The target is the HPr family phosphocarrier protein from Oceanobacillus.

Target sequence: MDKIGSYKIKLNDNMHMKEVLKLHQIASNCSSNIYLYREQMIADTKNLPKLLSFFLTTSADQTFSMIIDGENAEKDHKEITSFLERDTINVLYEADYHINEDESIVI

Starting minibinder sequence: SEEEKFLSYLEVFAPLFSGFIKGRISKEELFDFFNEEEEWRDALIEAYEEEDSFLEKFEEYLRNNYSPKDVDEILNAFKEFLEEFFNQ

Modelled complex:
């Protein structure tokens, strides 16, 4: 399953250190690559220094995108969606894209 | 190598102490982090054991990655934290 998912996220409060570490743990165990993006910054969630910098400079009420690139095992998808249900996080919308195996994505 | 290892420590310490000087992380949260995360507590111990060399590298890293205004404040916060954490 070649799939690019995205979530547009607004923080209801600043991320706590333990929440950042949990996301890092989830990302490190996923086969997918999970990236966070806002206008001035991108963070690979497998990279702890970048992830810390991202959340420690992202204020409550700011929005950012989470981009999930690659195959998600059902377990990994459940862990990611479960993480997004915490009170700190408000998912504004989500989108999925499928890449046809017999065609390269042009864009 | 010791330089690569110090770099990996600095990359985590810098955002932690930058967050601290900006009021995003409390001192209690810093203590909890280093007491609960064995890998990072061990990194802190190593930085303390080689303090002069480590601080020299830390300053260099900060000047390349942070505004000059914040560099001294971050370094001072880190030095004070080391003293407090190790009771010096």

All structures and changes in binding described here were computed by a model, not measured.

## Mutant 1: E11D

E11, in the binder's first helix, rested against the target's P49. Shortening it with E11D was predicted to be tolerated, without a gain, so the starting sequence remained the working design. D11 still reached P49, although the binder's P15 lost contact with the target's S53. The extra length of glutamate apparently mattered little here.

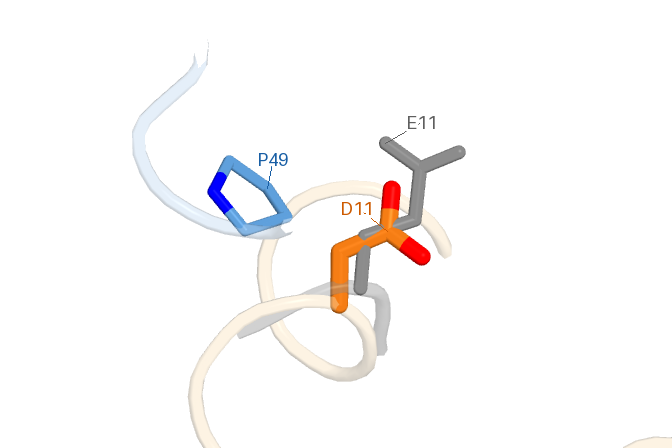
E11D beside the target's P49, with the old side chain in gray, the new one in orange and target residues in blue. These views use one predicted model apiece and draw its polar contacts as dashes; the description keeps to bonds found in a majority of the models.

## Mutant 2: E29L

E29L put leucine in place of a second-helix glutamate that only grazed the target's H16 and M17. The mutant underperformed in silico. The model could not place it reliably on the target, and such faint original contacts do not explain why.

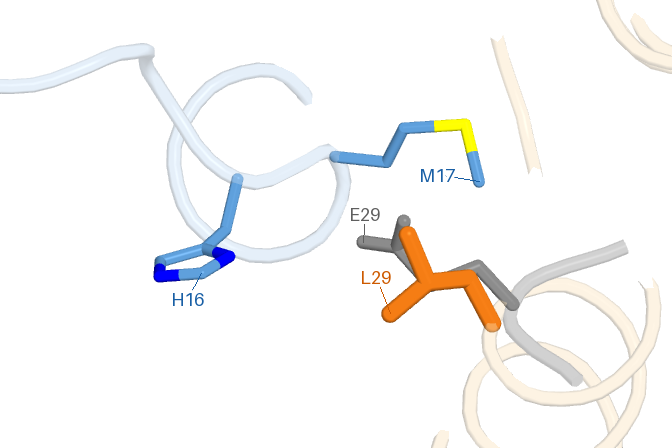
E29L near the target's H16 and M17.

## Mutant 3: V12Y

V12, in the binder's first helix, lay against the target's P49, and V12Y gave it a large aromatic ring. Predicted affinity was lower. No dependable binding geometry emerged, but tyrosine may be too bulky for this spot, or its hydroxyl too polar.

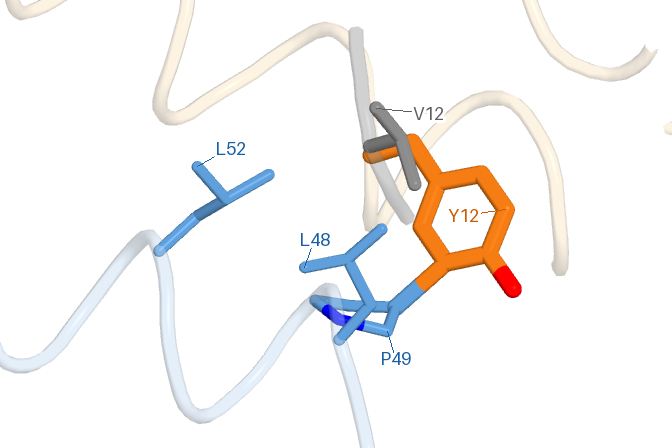
V12Y with the target's L48, P49 and L52.

## Mutant 4: R24L

The binder's loop residue R24 lay against the target's N14 and hydrogen-bonded both to it and to the backbone of F55, L56 and T58. R24L, which substituted a branched hydrocarbon, was predicted to be damaging. The resulting complex was uncertain. A leucine side chain cannot donate hydrogen bonds, so losing them was the likely cost.

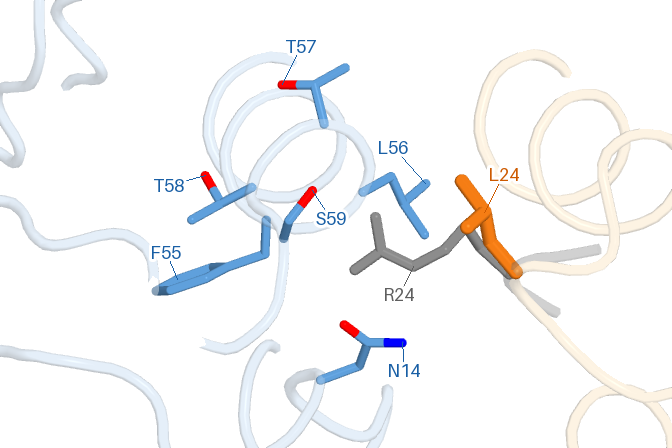
R24L with the target's N14 and the stretch from F55 to S59.

## Mutant 5: P15R

P15R exchanged a first-helix proline, which touched the target's S53, for arginine. Predicted affinity was about the same, and the mutation was not kept. R15 contacted the target's P49 and L52 and hydrogen-bonded to S53 and the P49 backbone, while the binder's R24 lost its hydrogen bond to N14. That loss, or the cost of confining a flexible, charged side chain, may have offset the new interactions.

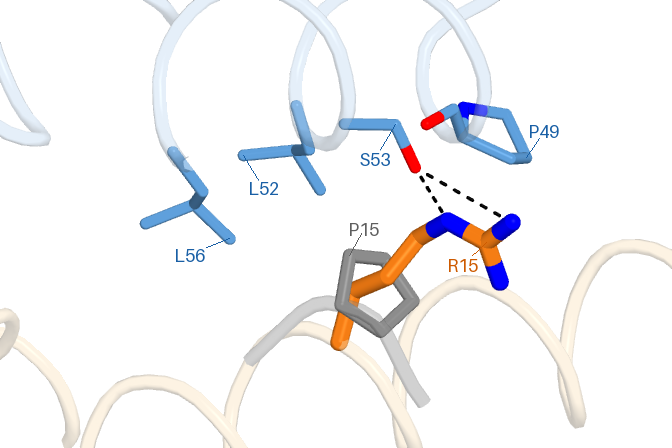
P15R alongside the target's P49, L52, S53 and L56.

## Mutant 6: R24M

R24M placed methionine at the loop position that bonded to the target's N14 and the backbone around L56. The mutant was expected to be a weaker binder than the working design. Its placement was unresolved. Methionine is long and flexible but lacks arginine's charge and donors, which suggested that reach alone was insufficient.

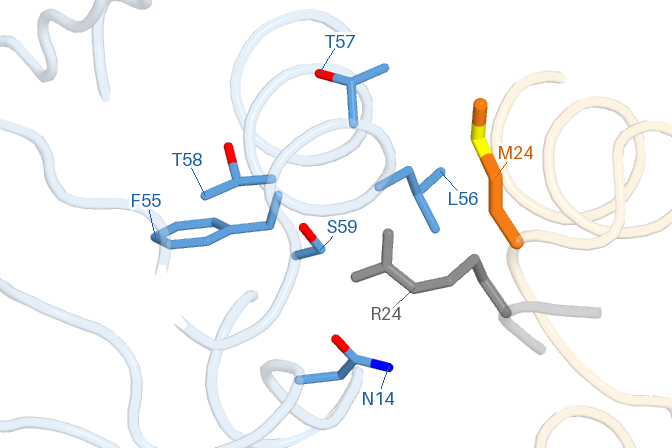
R24M near the target's N14, F55, L56 and T58.

## Mutant 7: R24W

With R24W, tryptophan replaced the same arginine and its links to the target's N14, F55, L56 and T58. By the model, this mutant was less likely to bind. It had no well-defined bound arrangement. Tryptophan's single ring NH, set in a rigid frame, probably could not imitate the spread of donors on arginine's guanidinium group.

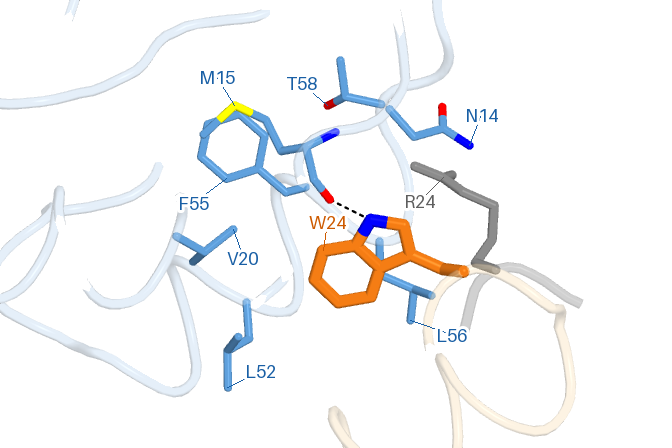
R24W among the target's N14, M15, V20, L52, F55, L56 and T58.

## Mutant 8: R24T

R24T traded the loop arginine, which reached across to the target's backbone, for a small polar residue. It underperformed the working design in silico, and the model did not settle on a complex. Threonine can donate a hydrogen bond, but it was presumably too short to span the gap.

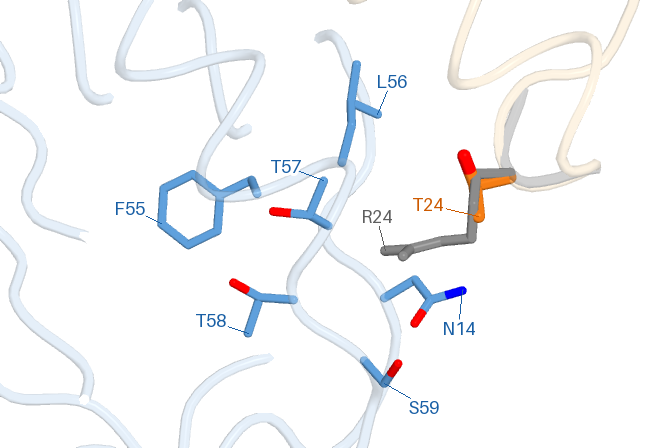
R24T laid onto the working design's pose, with the target's N14 and F55 through S59.

## Mutant 9: V12L

V12L added one carbon to the first-helix side chain that sat against the target's P49. Predicted affinity was much higher, and this mutant became the working design. L12 kept the P49 contact and also reached the target's L52, although the binder's R24 gave up its hydrogen bond to N14. Leucine probably covered this hydrophobic patch more fully than valine, without the bulk or polarity of tyrosine.

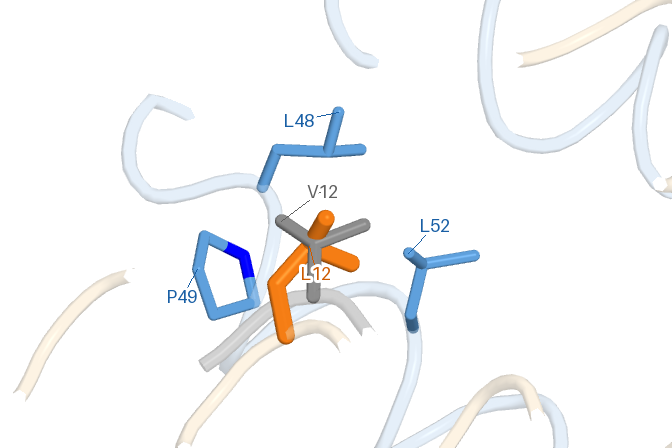
V12L with the target's L48, P49 and L52.

## Mutant 10: R24S

In the new working design, R24 leaned on the target's N14 and L56 and still bonded to the backbone of F55, L56 and T58. Cutting it back to serine with R24S was predicted to be severely damaging. No trustworthy complex was obtained. Serine likely fell short of the backbone, and having L12 in the binder did not make up for it.

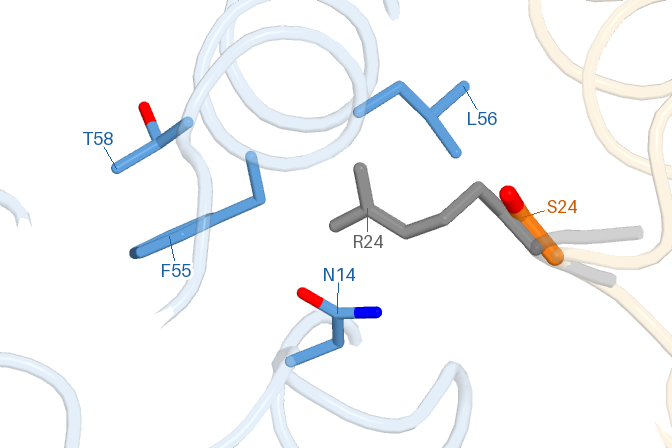
R24S near the target's N14, F55, L56 and T58.

## Mutant 11: R24H

R24H offered an imidazole ring where arginine had met the target's N14 and the backbone around L56. The mutant was expected to be a far weaker binder, and its orientation on the target was unclear. Histidine is shorter and mostly uncharged at neutral pH, so the result fit a need for length and several donors together, perhaps helped by positive charge.

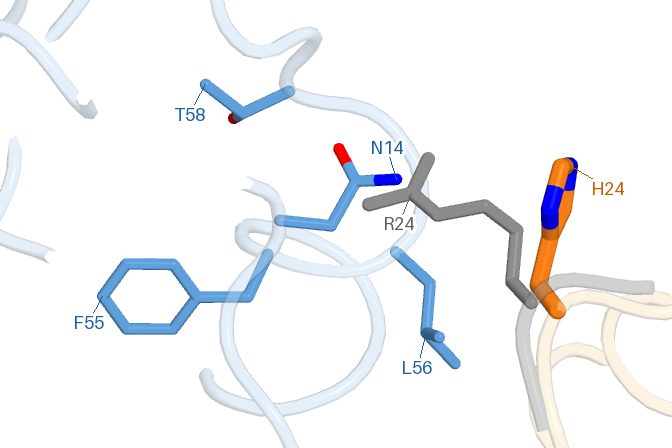
R24H with the target's N14, F55, L56 and T58.

## Mutant 12: F33V

F33, in the binder's second helix, nestled against the target's M17, L21 and L48. F33V replaced the ring with a small branched group and left the design much less likely to bind, by the model. New contacts could not be assigned with confidence. Valine is also hydrophobic, but it was probably too small to bridge these target side chains.

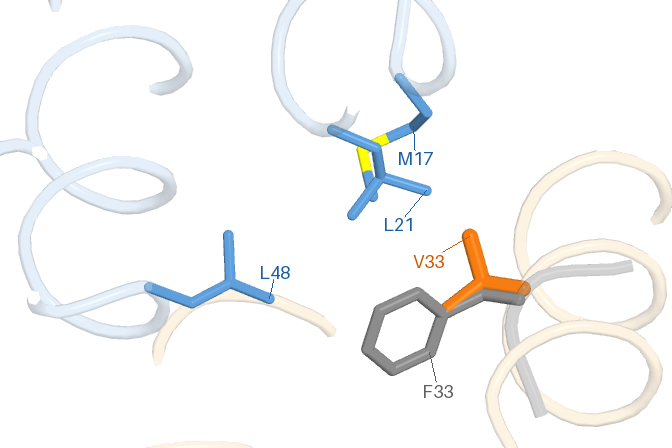
F33V beside the target's M17, L21 and L48.

## Mutant 13: L12K

L12K put lysine where the binder's leucine touched the target's P49 and L52. Predicted affinity fell steeply, and the model found no convincing way to seat the mutant. Burying a charged amine against a nonpolar patch would be costly, a plausible reason why lysine could not stand in for leucine.

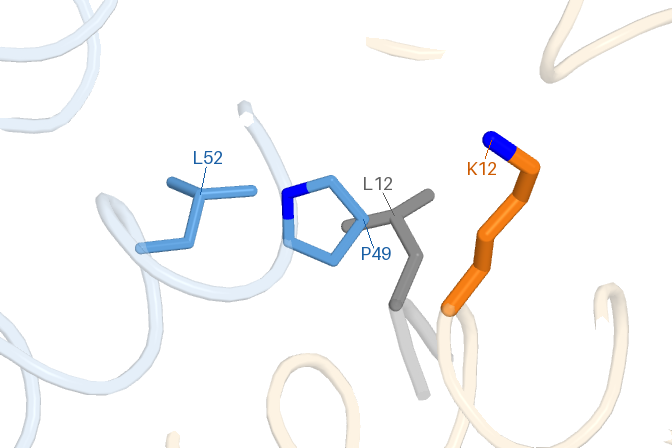
L12K next to the target's P49 and L52.

## Mutant 14: E11N

E11N removed the charge from a first-helix residue that by now only brushed the target's P49. The mutation was predicted to be tolerated, but it brought no advantage and was not carried forward. N11 made the same glancing contact. As with E11D, the position seemed to contribute little in this setting.

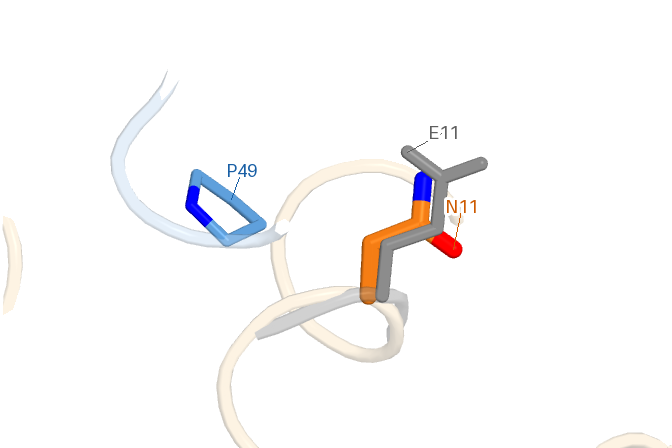
E11N beside the target's P49.

## Mutant 15: P15V

P15V introduced valine in place of the first-helix proline that met the target's S53. It was predicted to be advantageous and joined V12L in the working design. V15 touched both L52 and S53, and the binder's E11 gained a salt bridge with the target's K50. Meanwhile, the binder's L12 lost contact with L52, and R24 lost its hydrogen bond to the T58 backbone.

Arginine at position 15 had also reached L52 without a predicted benefit, albeit before V12L, so that contact alone was probably not the explanation. Valine may have helped by making it with a compact, uncharged side chain, and the shifts elsewhere could also have contributed.

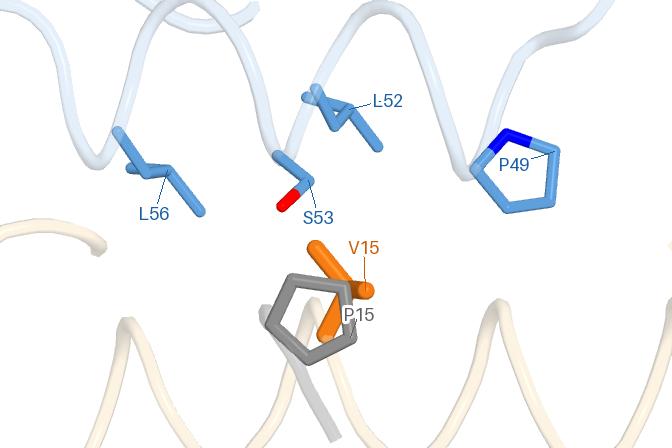
P15V alongside the target's P49, L52, S53 and L56.

## Mutant 16: I25V

I25V trimmed one carbon from the binder loop residue that lay against the target's M17 and L56. The mutant outperformed the working design in silico and replaced it. V25 retained both contacts, the binder's R24 regained its bond to the target's T58 backbone, and the binder's W40 picked up a contact with P49. The smaller side chain may have let the loop and its neighbors settle more comfortably.

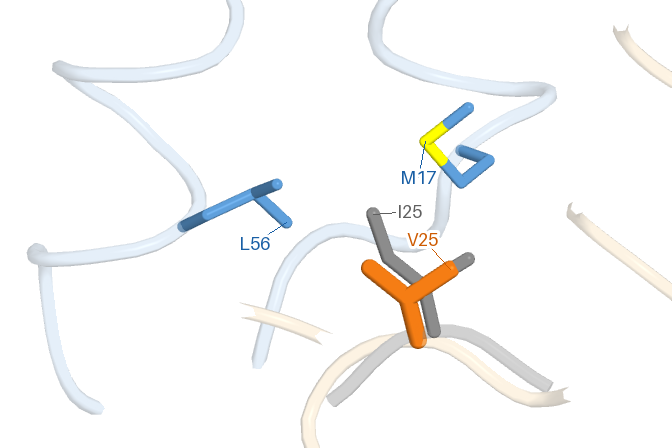
I25V with the target's M17 and L56.

## What the predictions favor

The best design of the series carried V12L, P15V and I25V. It was expected to be a much stronger binder than the starting sequence, and its interface was modelled with confidence.

Final sequence: SEEEKFLSYLELFAVLFSGFIKGRVSKEELFDFFNEEEEWRDALIEAYEEEDSFLEKFEEYLRNNYSPKDVDEILNAFKEFLEEFFNQ

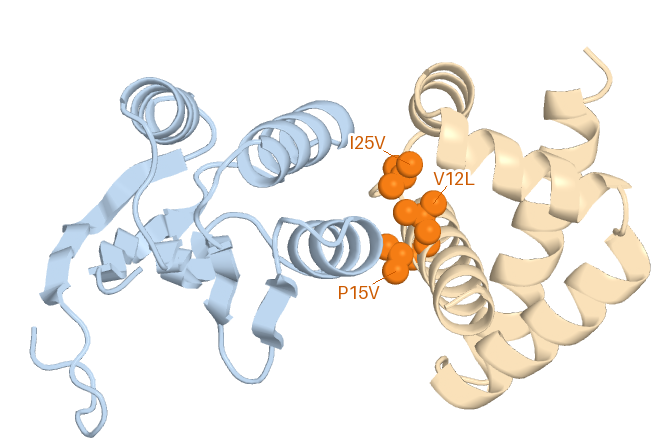
The whole final complex, with the target in pale blue, the binder in pale orange and the side chains changed by V12L, P15V and I25V as orange spheres.

The predictions favored arginine at binder position 24, hydrogen-bonded to the target's backbone at F55, L56 and T58. Every replacement tried, whether aliphatic, sulfur-containing, aromatic or small and polar, was predicted to be damaging. Its hydrogen bond to the target's N14 appeared dispensable.

Around that anchor, the model preferred hydrophobic side chains of well-matched size. These were leucine at 12 against the target's L48 and P49, valine at 15 against L52 and S53, valine at 25 against M17 and L56, and phenylalanine at 33 across M17, L21 and L48. The binder's L16 and W40 added nonpolar contacts but were never varied. Glutamate was preferred to leucine at 29, and in the final complex it hydrogen-bonded to the target's M17 backbone. Position 11 accepted aspartate or asparagine, though both were tested before its salt bridge with the target's K50 appeared.

By these predictions, the changes to avoid were replacing the binder's R24, shrinking F33, putting leucine at 29, and placing a bulky aromatic or charged side chain, such as tyrosine or lysine, at 12.